# Mutating a nanobody against a DUF3223 domain-containing protein

The target was a DUF3223 domain-containing protein from Pseudomonadota, possibly just one domain of it: MAKKVTVKSGTVYTTLGAAQAYFDALREGTAIEGKLSDPDRSDVLDIYHRYCQLDSWAGEVKDTVDVVAVWDNRQRGRGQYAQTKTFAVVSESGERSIFSIGKALAKIAV

The starting binder was a nanobody (VHH), numbered here sequentially along its chain: DVQLQASGGGSVQAGGSLRLSCVASQNLDDFYAEGWYRQVPGSQRERVALIVNGDTLYAGSVEGRFTISRDNAKNSIYLQMNNLKPEDSAVYYCRAMGFGMYWGQGTQVTVSS

Predicted structure:
């Protein structure tokens, strides 16, 4: 039985794969330092907080108001670096937290 | 520079049908997702229907009544709207996502009771 993803805007992604494809397209279509607009902004914030609650993540940024696309300059084994585009939530105070939208979707799917 | 041109809006009585069209300035295979959104003045834009990876997805309020489709030969995305209700009245915007995010200018749908 395929798990579904429901988001705050009321959209039901009938499979995890459909949700991942949509939010992948959203991420790749968002300019670096570009902010999401509603309904995407509120959906991604909802996904982030649900993911943090399910994973008991102590580093959860509270009072989030925006989502931006940023470069994640993580090291790729053997000392190499690659830039990947990712989402960061942004608090009212400007605190940012990068998270994996794909892992978040997988965690909240039911 | 991608352009989306939406059309097909109009006024209909409740229970009626309309078909919205959105013509893209380039091949639809260049996009990863396409969709229709709607907005009532004073409210946030609502996602109505999506095509993603060949899958079609709908808002619960329109499922069974609306159908999204593509015609690659015409670079067009359609929204067939059946059994229209007054609460479906809004400006409808098409959207495509690929290397960037692109919106049509919107087309008004008005459903009277």
């Amino acid at each position: 039985m395929a798990k579904k993803v429901t988001v705050k805007s009321g959209t039901v992604y009938t499979t995890l794969g459909a949700a991942q494809a949509y939010f992948d397209a959203l991420r790749e279509g968002t300019a670096i330092e570009g902010k999401l607009s509603d309904p995407d902004r509120s959906d991604v914030l909802d996904i982030y907080h649900r993911y943090c609650q399910l994973d008991s993540w102590a580093g959860e940024v509270k009072d989030t108001v925006d989502v931006v696309a940023v470069w994640d300059n993580r090291q790729r084994g053997r000392g190499q670096y690659a830039q990947t585009k990712t989402f960061a939530v942004v608090s009212e105070s400007g605190e940012r937290s990068i998270f994996s939208i794909g892992k978040a979707l997988a965690k909240i799917a039911v | 520079d991608v352009q989306l041109q939406a059309s097909g809006g109009g006024s209909v009585q409740a229970g009626g049908s309309l078909r919205l069209s959105c013509v893209a300035s380039q091949n639809l295979d260049d996009f990863y997702a396409e969709g229709w959104y709607r907005q009532v003045p004073g409210s946030q834009r609502e996602r109505v229907a999506l095509i993603v990876n060949g899958d079609t997805l709908y808002a619960g309020s329109v499922e069974g009544r609306f159908t999204i489709s593509r015609d690659n030969a015409k670079n067009s995305i359609y929204l067939q709207m059946n059994n229209l209700k007054p609460e479906d009245s809004a400006v409808y915007y098409c959207r495509a996502m690929g290397f960037g995010m692109y919106w049509g200018q919107g087309t008004q749908v008005t459903v009277s009771s």

The site comprised a helical face running from target A18 to G29, a strand carrying T11 and Y13, and an acidic patch around D40 and D43. The nanobody met it with all three CDRs and with framework residues, notably R47, which formed salt bridges to the acidic patch.

All structures and outcomes here were computed, and none was tested experimentally. Each step mutated the parent sequence, meaning the best design so far, and was judged against it.

## Step 1: V52->T/R95->S

Binder V52, in CDR2, lay against target A21 and Y22. R95, in CDR3, hydrogen-bonded to target Y22 and formed a salt bridge with D40. Bearing V52->T/R95->S, the binder was predicted to bind far less strongly, and the pair was dropped.

No reliable pose emerged. Serine cannot replace arginine's reach or charge, and threonine brings a hydroxyl to a nonpolar contact, so either could have contributed.

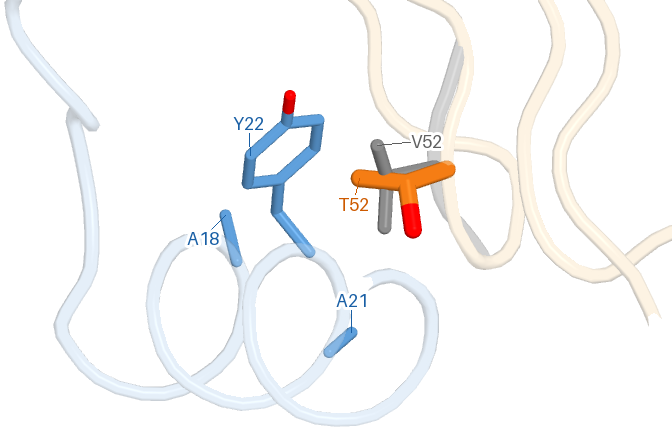
V52->T near target A18, A21 and Y22, with the variant overlaid on the earlier pose (old side chain gray, new one orange, target residues blue). Dashes in these pictures mark polar contacts in a single prediction; some don't hold up in repeat predictions, and the text doesn't count them.

## Step 2: Y32->K/G100->S

Binder Y32, in CDR1, rested on target A25, while G100 in CDR3 grazed target G29. With Y32->K/G100->S, predicted binding went up, and this became the parent sequence.

K32 only brushed A25, S100 remained marginal at G29, and binder M101 lost its contact with target T30. These contacts did not explain the gain.

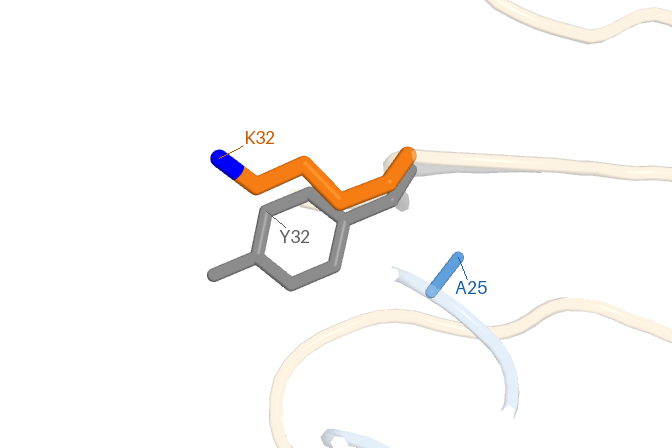
Y32->K beside target A25.

## Step 3: N53->F/L57->R

In the binder's CDR2, N53 touched target A21 and L57 leaned on target Y13. The prediction for N53->F/L57->R was much weaker binding, so the parent sequence stood.

F53 still met A21, and binder L50 picked up Y13, but R57 traded Y13 for a hydrogen bond to target T14. Replacing nonpolar packing with a charged group may have been costly, though the bulk of F53 could also have mattered.

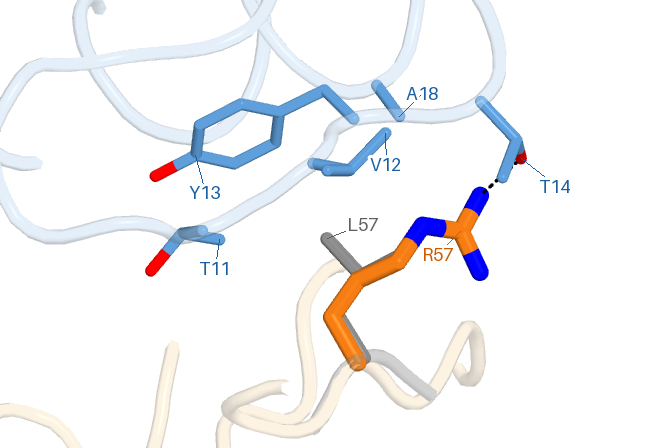
L57->R near target Y13, T14 and A18.

## Step 4: D29->T/M101->I

Binder D29, in CDR1, had no persistent target contact. M101, in CDR3, sat against target G29 and shared a backbone hydrogen bond with it. Introducing D29->T/M101->I improved predicted binding, and both mutations were carried forward.

T29 likewise made no lasting contact, and I101 kept the packing without the hydrogen bond. A branched side chain might have steadied CDR3, or losing a negative charge might have helped, but the contacts showed no clear cause.

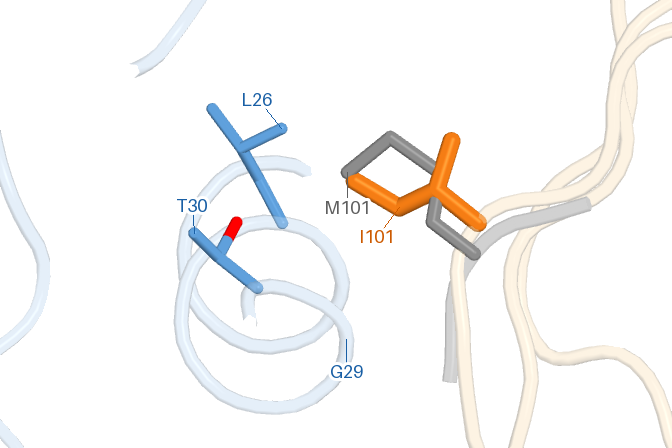
M101->I near target L26, G29 and T30.

## Step 5: A33->I/F99->Y

Binder A33, in CDR1, lightly touched target Y22 and A25; F99, in CDR3, skimmed target E28 and G29. Carrying A33->I/F99->Y, the binder had about the same predicted strength, and the parent sequence was retained.

I33 pressed against Y22 and A25, while Y99 stayed peripheral. However, binder V52 exchanged target A21 and Y22 for A18, and framework Q44 lost a hydrogen bond to target D38. Gains and losses may have cancelled.

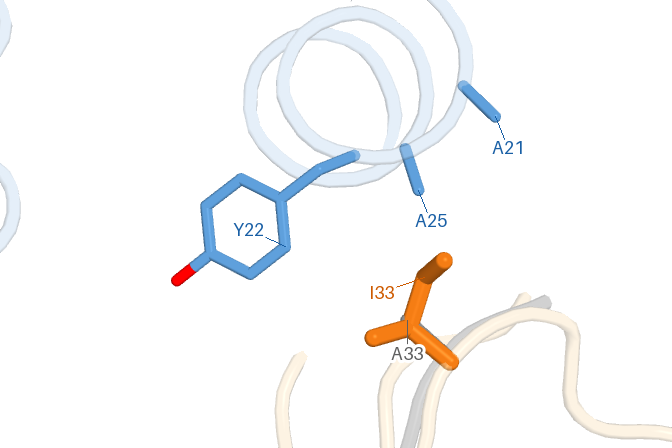
A33->I near target A21, Y22 and A25.

## Step 6: R95->H/F99->T

Binder R95 linked target Y22 and D40, whereas F99 lay at the rim by E28 and G29. Under R95->H/F99->T, modelled binding went down, and neither mutation was kept.

T99 was as marginal as phenylalanine, but H95 lost the hydrogen bond and salt bridge, merely grazing Y22. Histidine is shorter than arginine and mostly uncharged at neutral pH, making it the likelier cause.

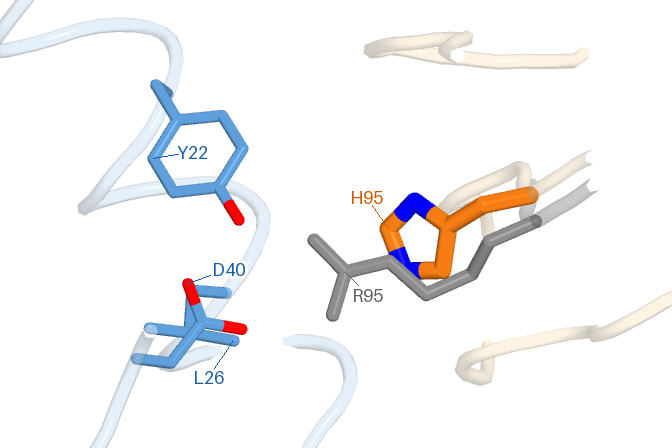
R95->H near target Y22, L26 and D40.

## Step 7: L57->F/M97->I

Binder L57 contacted target Y13, and M97, in CDR3, covered target Y22, A25 and L26. For L57->F/M97->I, the computed verdict was stronger binding, making this the new parent sequence.

F57 spanned Y13 and A18, while I97 preserved methionine's contacts. Binder A33 settled against Y22, although binder Y37 lost its hydrogen bond to that residue and N53 eased away from target A21. The broader ring at 57 and the less flexible side chain at 97 were both plausible contributors.

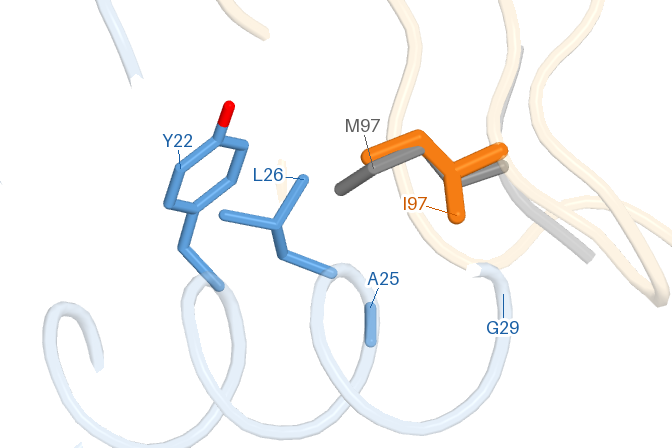
M97->I near target Y22, A25, L26 and G29.

## Step 8: L50->Y/R95->Y

Binder L50, in CDR2, lay against target Y13 and Y22, and R95 still bridged Y22 and D40. Introducing L50->Y/R95->Y brought a large decline in predicted binding, and the variant was set aside.

Y50 added packing with target T11 and a hydrogen bond to Y13. Y95, however, kept only slight contact with Y22, and binder R47 lost its hydrogen bond there. The extra contacts apparently could not offset the disrupted polar network.

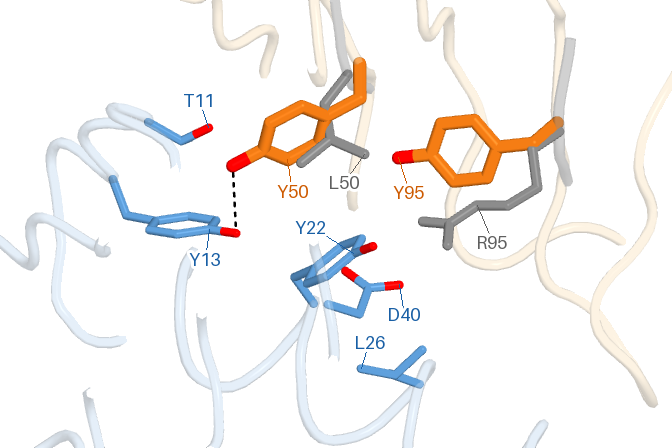
L50->Y/R95->Y near target T11, Y13, Y22 and D40.

## Step 9: L50->E/G98->L

Binder L50 touched target Y13 and Y22, while G98 in CDR3 just reached target G29. With L50->E/G98->L, the binder was expected to bind less strongly, so the parent sequence stayed.

E50 kept only Y22, and L98 made no consistent contact. Binder I97 lost Y22, although Y37 and R47 gained contacts with it. A carboxylate beside aromatic rings may have been expensive to desolvate, or the loop may have needed glycine's flexibility.

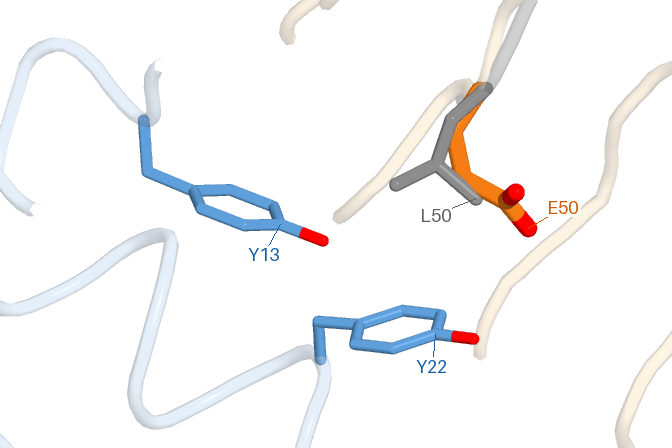
L50->E beside target Y13 and Y22.

## Step 10: D55->E/S100->N

Binder D55, in CDR2, brushed target A18, and S100 brushed target G29. After D55->E/S100->N, predicted binding stayed about level, and the pair was not adopted.

E55 made glancing contacts with target T14, T15 and A18, N100 stayed marginal, and binder N53 regained A21. These conservative swaps at the rim probably buried too little surface to matter.

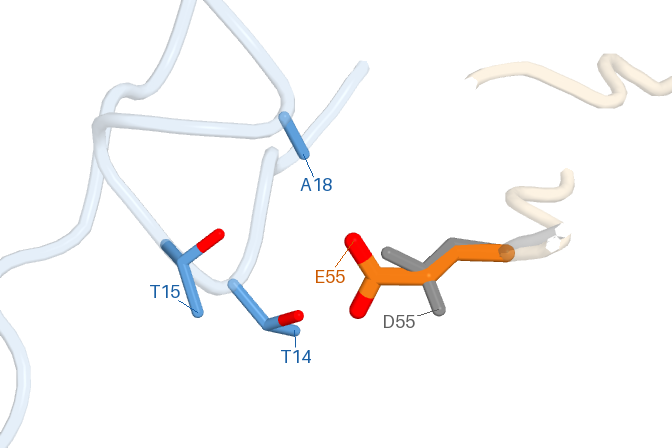
D55->E near target T14, T15 and A18.

## Step 11: N53->L/F99->Q

Binder N53 had only slight contact with target A21, as did F99 with target E28 and G29. The prediction for N53->L/F99->Q was essentially unchanged binding, leaving the parent sequence in place.

L53 sat more firmly on A21, and Q99 remained at the edge. A closer fit to one small alanine presumably offered little.

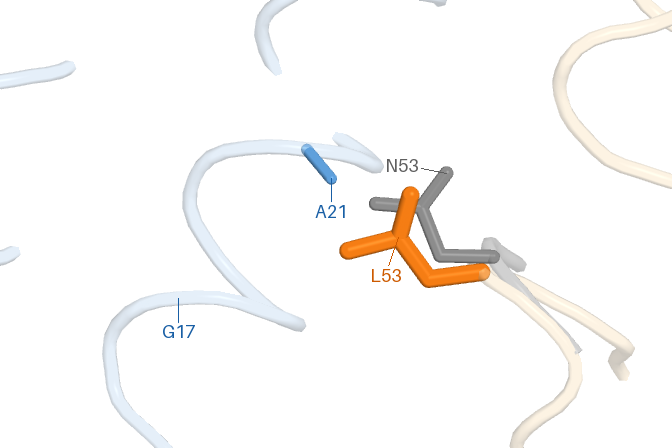
N53->L near target G17 and A21.

## Step 12: A33->P/S100->P

Binder A33 rested against target Y22, and S100 skirted target G29. Introducing A33->P/S100->P caused a steep fall in modelled binding, and both were discarded.

P33 had no stable target contact, and P100 still grazed G29. Binder K32 lost its hold on target A25, while V52 gained A18 and F99 gained G29. Proline restricts the backbone and removes its amide hydrogen, so either loop may have been distorted.

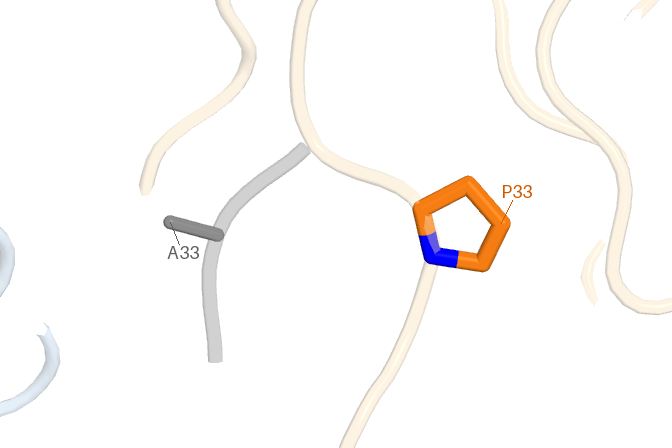
A33->P, with the old binder overlaid on the new pose and no target residue near enough to draw.

## Step 13: V52->Y/F57->Y

Binder V52 contacted target A21 and Y22, and F57 spanned target Y13 and A18. Bearing V52->Y/F57->Y, the binder was predicted to bind much more weakly, and the parent sequence was kept.

Y52 retained valine's contacts and hydrogen-bonded to the A21 backbone, while Y57 swapped A18 for target T11. Binder A33 lost Y22 and L50 lost Y13, though Q44 gained a hydrogen bond to target S42. The larger side chains may have pushed their neighbors out of place.

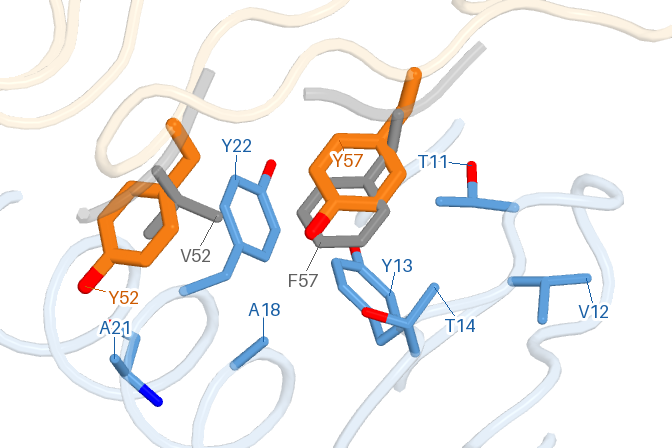
V52->Y/F57->Y near target T11, Y13, A18, A21 and Y22.

## Step 14: L50->N/F99->L

Binder L50 lay against target Y13 and Y22, with F99 loosely beside target E28 and G29. With L50->N/F99->L, computed binding hardly moved, and the parent sequence was unchanged.

N50 replaced the packing with a hydrogen bond to Y13, L99 stayed peripheral, and binder I97 lost Y22. The new bond may have compensated, suggesting that position 50 tolerated a neutral polar group of about leucine's size.

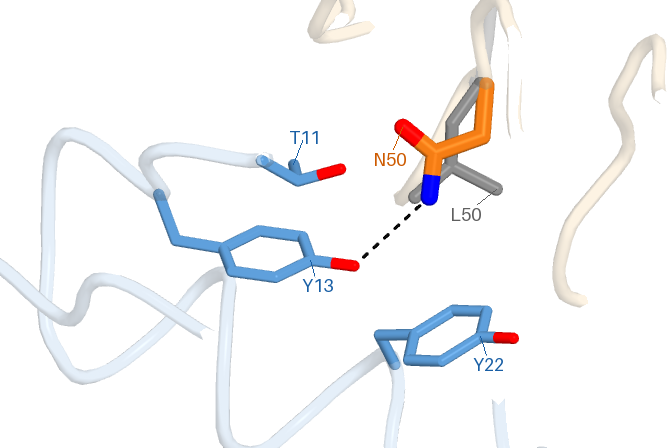
L50->N near target T11, Y13 and Y22.

## Step 15: N53->G/I97->S

Binder N53 grazed target A21, whereas I97 nestled against target Y22, A25 and L26. The modelled result of N53->G/I97->S was greatly weakened binding, and the pair was dropped.

G53 made no lasting contact, and S97 only brushed A25. Uncovering the helix's nonpolar patch seemed the likeliest cause, although glycine could also have loosened CDR2.

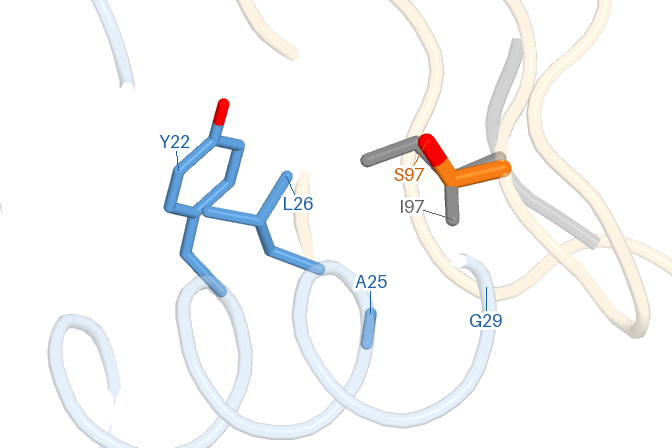
I97->S near target Y22, A25, L26 and G29.

## Step 16: F57->V/I101->Y

Binder F57 covered target Y13 and A18, and I101 lay on target G29. Introducing F57->V/I101->Y lowered predicted binding, so the parent sequence stood.

V57 reached only Y13. Y101 spread over target L26, G29 and T30 and hydrogen-bonded to T30, while a hydrogen bond to target Y22 passed from binder R47 to Y37. The smaller side chain at 57 may have cost more than the tyrosine supplied.

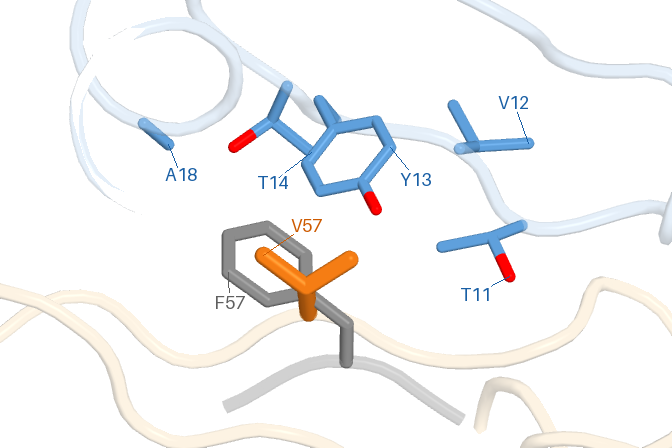
F57->V near target Y13 and A18.

## The resulting design

The best design came from step 7 and carried D29->T/Y32->K/L57->F/M97->I/G100->S/M101->I. It was predicted to bind far better than the starting nanobody, with a confidently modelled interface.

Its sequence was: DVQLQASGGGSVQAGGSLRLSCVASQNLTDFKAEGWYRQVPGSQRERVALIVNGDTFYAGSVEGRFTISRDNAKNSIYLQMNNLKPEDSAVYYCRAIGFSIYWGQGTQVTVSS

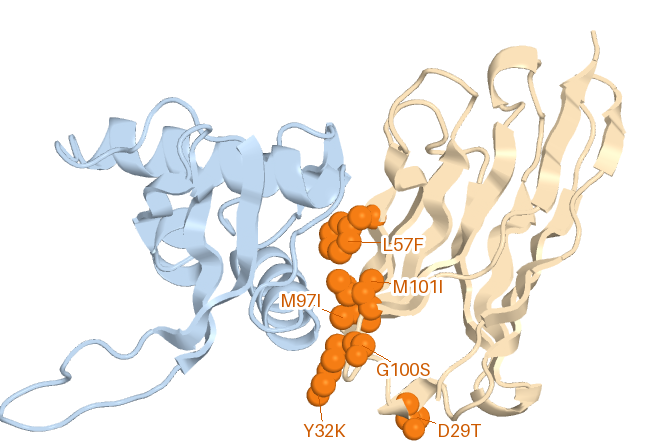
The whole final complex, with the target pale blue, the binder pale orange and the side chains that differ from the start as orange spheres.

## What this target wants from a binder

Because mutations came in pairs, preferences at single positions remained inferences. The predictions favored arginine at binder position 95, linking target Y22 and D40; every variant replacing it fared worse. Framework R47, never mutated, supplied further salt bridges to target D40 and D43.

Around target Y22, they favored well-fitted nonpolar side chains: isoleucine at binder 97 against the helix, valine at 52, and phenylalanine at 57 across target Y13 and A18. Binder 50 accommodated leucine or asparagine, and the best design had isoleucine at 101 over target G29. Binder 55 and 99 appeared tolerant.

The predictions argued against charge at binder 50 or 57, shrinking 57 or 97, paired tyrosines at 52 and 57, and paired prolines at 33 and 100. New hydrogen bonds did not improve predicted binding when established packing or the salt bridge from binder R95 was lost.